Mutating a minibinder against an RND efflux pump membrane fusion protein

The target was an RND efflux pump membrane fusion protein barrel-sandwich domain-containing protein from Pseudomonadota.

Target sequence: MDLDTGARDVVVSRDALIRYPDGRITVWVVQNDGDKTSVTERRVEIGLAFDGLVQVLSGLKEGERVVVRGNESLREGQAVQLAS

Starting binder sequence: SDEINFEMRAKKDKNGNLYFEITIDENGKKKKYKLYANDPDLEAKLRKILEDYSESTFEFFLKLIKIRLKRFLQQ

The two are predicted to dock like this:
């Protein structure tokens, strides 16, 4: 069994980020509940940013997916359909 | 919509060798890659893993790896 050092870097598209005037930065996280898919808005902390990519320091769990396109019109708990 | 996430974790194998595990998740389809920190071909292997992505993506991960290595060596 290999040892995880705890050093973890999550990188997302800059287009996934929603920046608010008060300084909050959020993403829409895809939630799967059986055969239904919805979104929840999650506050994140970001770090290194370069040319369309951004390091997320906190706020995303392993395996979570974020919405990149169409995210400015979403509402909490809104049902969405994933591209295949 | 396209959902592409990247994750990198620094791990040690059972012999104490440091490696980076890169997970690329494209619309729920995950692929994992292992890059040893002391591999002289690390940069070339990273480029191959990311060959279907932009040069900026490669440079971003190379920079993250260098930052992690610097911090690891300082401990």

Every structure was predicted, and each verdict on binding came from computation rather than measurement.

Round 1 tried K11F and K12E on the binder's first strand. K11 lay against target D4, and K12 shared a backbone hydrogen bond with target L3. The design ranked about the same, so the start remained the running best. F11 touched target L3 and D4, and E12 kept the backbone bond, which probably asked little of the side chain.

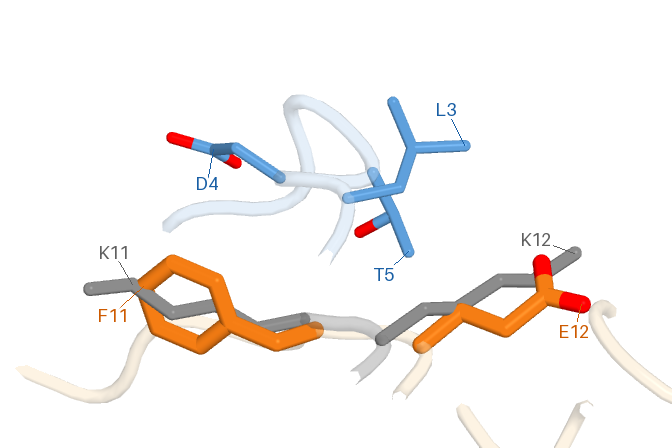
K11F and K12E near target L3, D4 and T5, with old side chains gray, new ones orange and target residues blue. Only one of the repeated predictions is pictured each time, with dashes for its possible hydrogen bonds; the text follows the consensus of the predictions, so the two can differ.

Round 2 combined F6I on the first strand with E59K and F60Y on the second helix. F6 paired backbones with target V11, E59 grazed target F50, and F60 sat in a largely hydrophobic target patch including V11, L48, F50 and L53. The variant ranked worse and was dropped. It had no reliable predicted placement. Burying a tyrosine hydroxyl may have been costly, though no mutation was isolated.

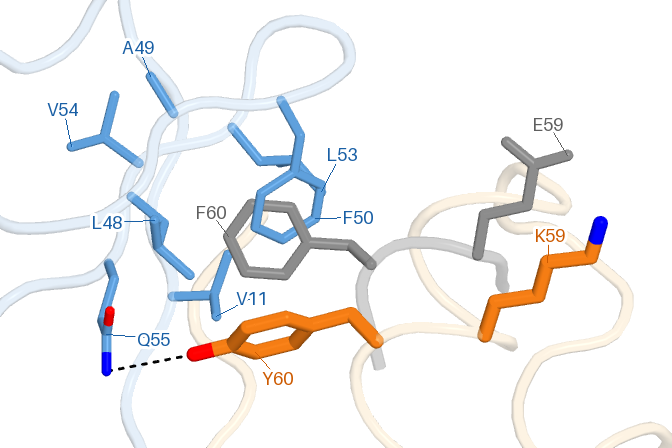
F60Y and E59K with target V11, L48, F50 and L53.

Round 3 made I4L and N5L on the first strand. I4 had no consistent contact, while N5 hydrogen-bonded to the backbone of target E64. Ranking far better, this became the running best. L5 settled against target V10 and V12, L4 brushed target V66 and V68, and binder D2 gained a backbone bond with target V68. Leucine at position 5 probably suited the valines better than a polar amide did.

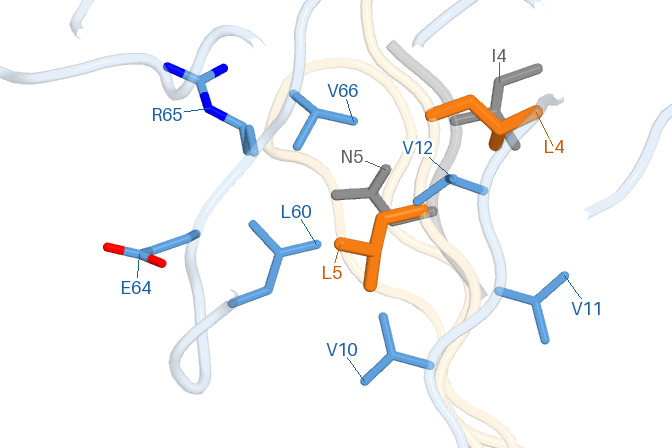
N5L and I4L beside target V10, V12, E64 and V66.

Round 4 introduced A10Y, D25L and N27W. First-strand A10 paired backbones with target T5 and A7. Second-strand D25 touched target R65, to which loop residue N27 made a backbone hydrogen bond. The result ranked worse and was set aside. Y10 kept its pairing and added contacts with target A7 and D9, L25 touched target G63, and W27 reached target A83. However, binder M8 and R68 lost their packing on target D9 and A7 respectively, so the tyrosine may have crowded its neighbors.

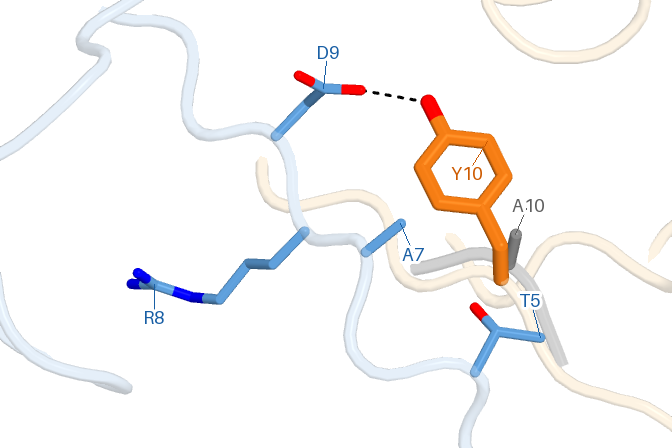
A10Y with target T5, A7, R8 and D9.

Round 5 put L5F, M8F and R9K into the first strand. L5 touched target V10 and V12, M8 paired with and rested on target D9, and R9 formed salt bridges with target D4 and E62. This ranked far worse than the round 3 design and yielded no dependable complex. The rigid rings may have fit poorly, or lysine may have bridged the acids less well than arginine.

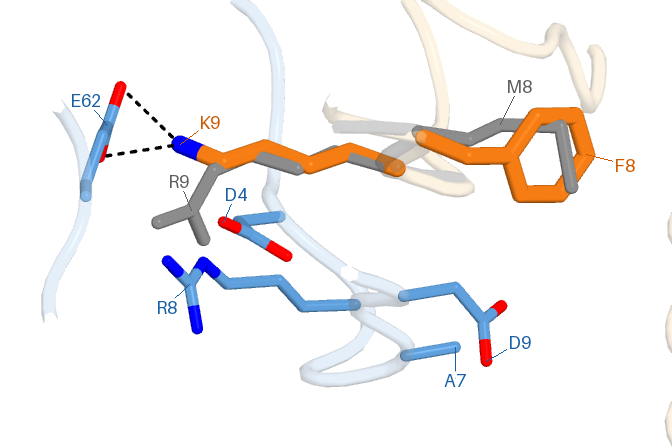
R9K and M8F near target D4, R8, D9 and E62.

Round 6 tested F6Q, E7Q and E59D. F6 paired with and leaned on target V11, neighboring E7 formed a salt bridge with target R8, and E59 sat near the like-charged target D51. The design ranked far worse, and its bound arrangement was uncertain. The glutamines plausibly gave up both hydrophobic packing and a charge pair.

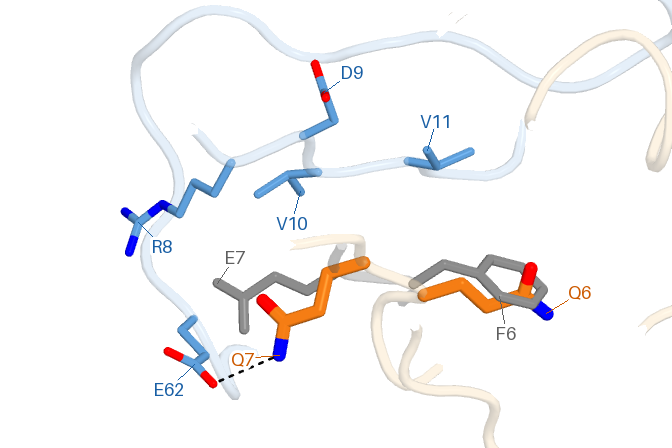
E7Q and F6Q beside target R8, V11 and E62.

Round 7 brought D2N in the opening loop, with K12V and D25I. Binder D2 and K12 made backbone bonds with target V68 and L3 respectively, and D25 touched target R65. The combination ranked far better and replaced the running best. Both backbone bonds persisted, and I25 met target G63. Binder L4 now paired with target V66, L5 packed against that valine, and S56 reached target F50, although binder N27, F60 and K63 shed contacts. Valine and isoleucine favor strands and may have steadied the pairing, but their separate contributions were unresolved.

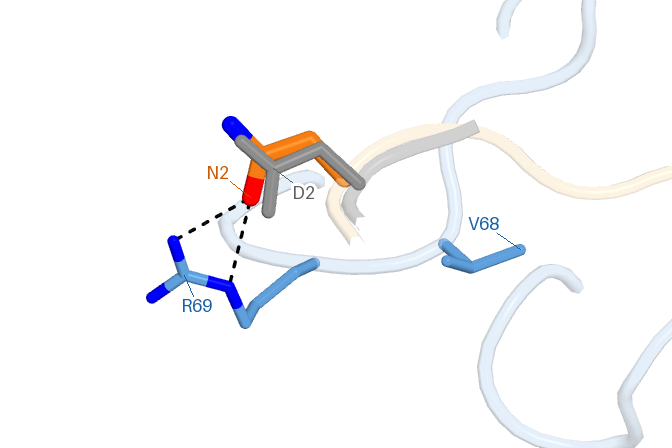
D2N next to target V68 and R69.

Round 8 paired E7R with I25L. E7 bridged to target R8 while lying near target E62, and I25 rested on target G63. The pair ranked far worse, with no trustworthy model of the complex. Arginine probably turned attraction to target R8 into repulsion, though the leucine could have contributed.

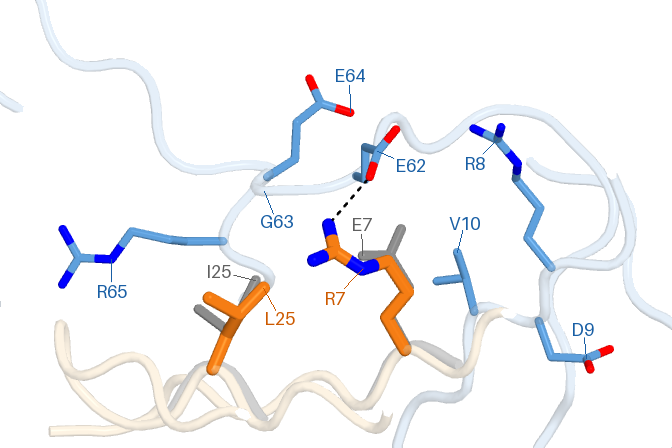
E7R and I25L with target R8, E62, G63 and R65.

Round 9 applied M8E and F60L. M8 lay on target D9, and F60 covered target V11, L48, L53 and V54. The variant ranked far worse and could not be placed with confidence. An acid beside target D9 would be expected to repel it, and leucine may have underfilled the hydrophobic patch.

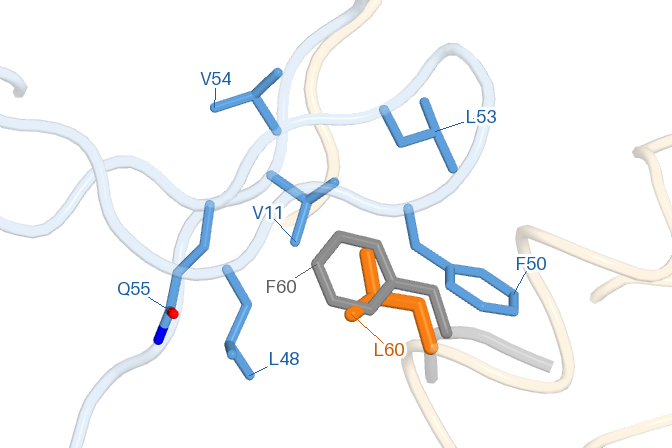
F60L among target V11, L48, L53 and V54.

Round 10 used M8I and R68A. M8 touched target D9, while R68, on the second helix, formed a salt bridge with that aspartate and contacted target A7. The design ranked far worse. I8 kept only the backbone bond, A68 made no lasting contact, and binder L5 lost target V66. Stripping the side-chain partners from target D9 was the likely cost.

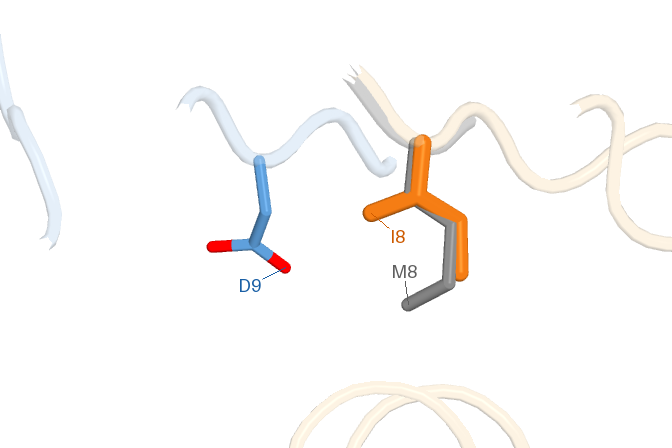
M8I beside target D9.

Round 11 made E7H and R9E, where E7 had bridged to target R8, and R9 to target D4 and E62. These mutations ranked far worse. H7 touched target E62 but formed no salt bridge. E9 gained one with target R8, yet faced both target acids, whose repulsion probably outweighed it.

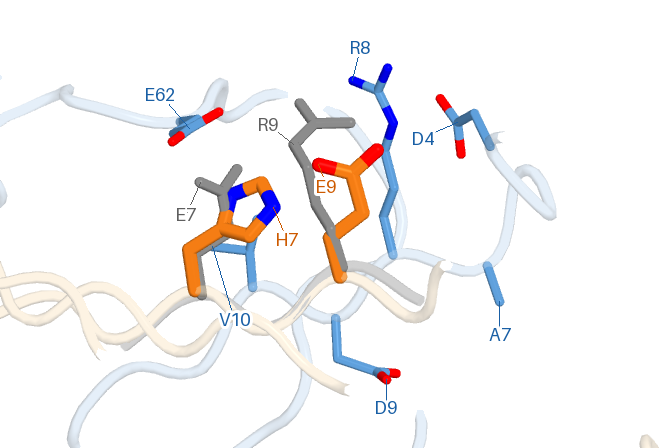
R9E and E7H near target D4, R8 and E62.

Round 12 combined K29N, S56L and F60I. Third-strand K29 skimmed target S84. On the second helix, S56 touched target F50 and hydrogen-bonded to target D51, and F60 occupied the hydrophobic patch. The result ranked far worse. N29 had no stable contact, L56 packed without the hydrogen bond, and I60 reached only target F50 and L53. The missing hydroxyl and thinner coverage of the patch could both have mattered.

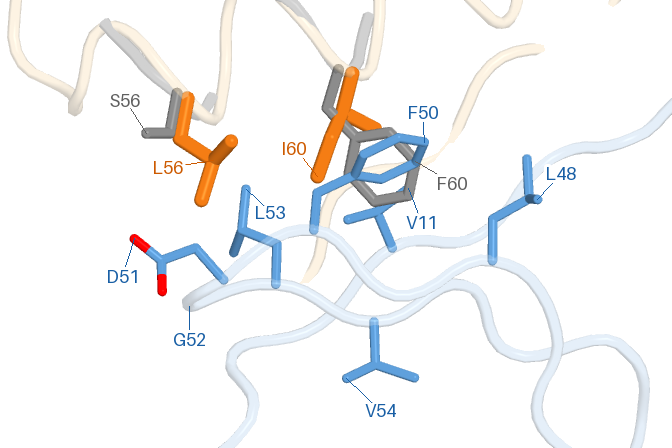
F60I and S56L with target V11, L48, F50, D51 and L53.

Round 13 tried L4W and F60L. L4 paired with target V66 and touched target V68, while F60 contacted target V11, L48, L53 and V54. This ranked far worse, leaving the round 7 design as the running best. W4 lost the pairing and lay against target V12, S13 and L53, and L60 retained only target V11 and L53. Binder L5 and F6 also lost packing, suggesting that the bulky tryptophan displaced the strand.

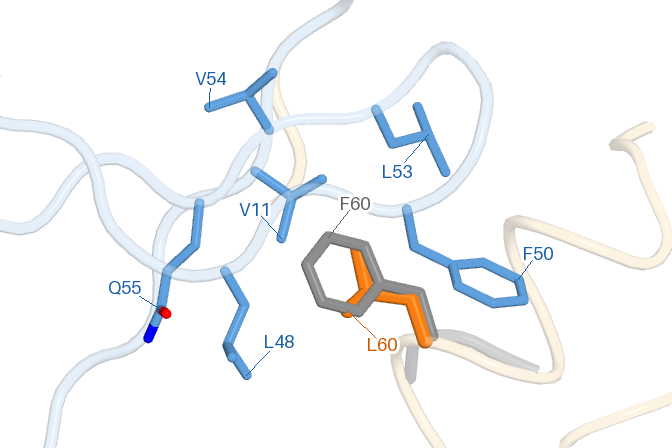
F60L beside target V11, L48, F50 and L53.

Round 14 joined the reversion N2D to K63F on the second helix. N2 made a backbone bond with target V68, and K63 had no persistent contact. The design ranked better and was carried forward. Binder D2 kept the bond, and F63 rested on target L48. Extra hydrophobic coverage seemed the likelier explanation, though neither mutation was tested alone.

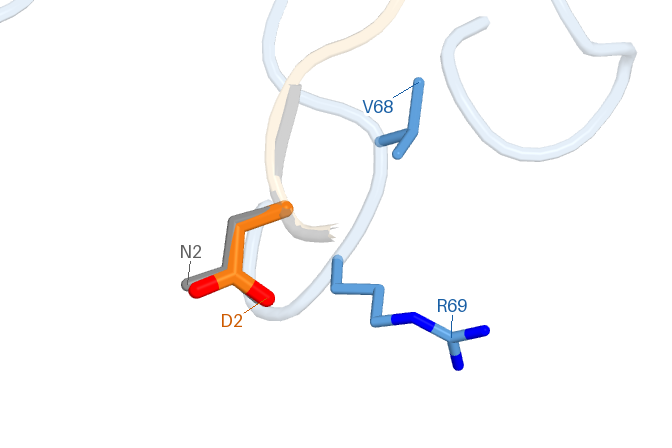
N2D with target V68 and R69.

Round 15 introduced E3F and V12K. Loop residue E3 touched target V30 and formed a salt bridge with target R65, and binder V12 paired with target L3. Against the new running best, this ranked far worse. F3 contacted target V30, V67 and L82, K12 kept the backbone bond, and binder L5 lost target V66. The added packing may not have repaid the lost salt bridge, and lysine may have loosened the strand.

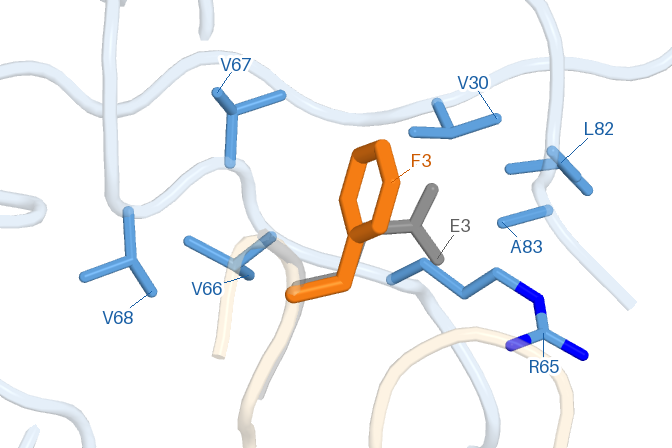
E3F near target V30, R65, V67 and L82.

Round 16 tested D2G, E3F and L5N. Binder D2 paired with target V68, E3 bridged to target R65, and L5 sat among target V10, V12 and V66. The variant ranked far worse. G2 kept its bond, and F3 again traded the salt bridge for wider packing. N5 hydrogen-bonded to the backbone of target E64 and V66 but left target V10 and V12. Those polar bonds were probably a poor substitute for leucine's burial, and glycine may have added flexibility.

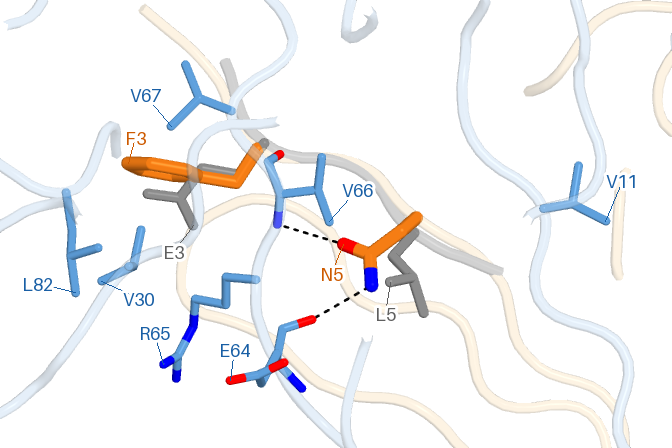
E3F and L5N with target V30, E64, R65, V66 and L82.

The best design overall came from round 14. It carried I4L, N5L, K12V, D25I and K63F, ranked far better than the start, and had a confidently predicted interface.

Final binder sequence: SDELLFEMRAKVDKNGNLYFEITIIENGKKKKYKLYANDPDLEAKLRKILEDYSESTFEFFLFLIKIRLKRFLQQ

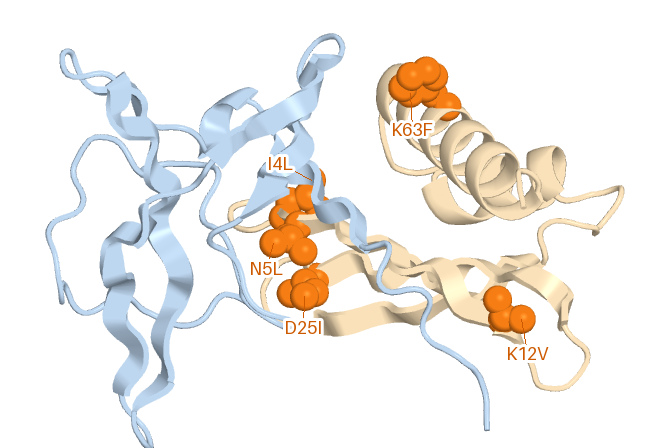
The final complex, with the target pale blue, the binder pale orange and side chains differing from the start as orange spheres.

The predictions favored a binder whose residues 2 to 12 paired with the target's backbone while matching its side chains. That meant leucine at position 5 among target V10, V12 and V66, phenylalanine at 6 on target V11, and methionine at 8 on target D9. They also favored complementary charges: acids at binder positions 3 and 7 for target R65 and R8, arginine at 9 for target D4 and E62, and arginine at 68 for target D9. On the binder's second helix, the preferred set was S56 for hydrogen bonding to target D51, with phenylalanines at 60 and 63 over the hydrophobic patch. Binder L4, V12 and I25 belonged to favored combinations.

Because mutations always came in groups, these preferences remained inferences. The predictions argued against removing or reversing those charges, replacing F60, making position 5 polar, or adding bulky rings at binder positions 3, 4, 5, 8 and 10, even where the rings made new contacts.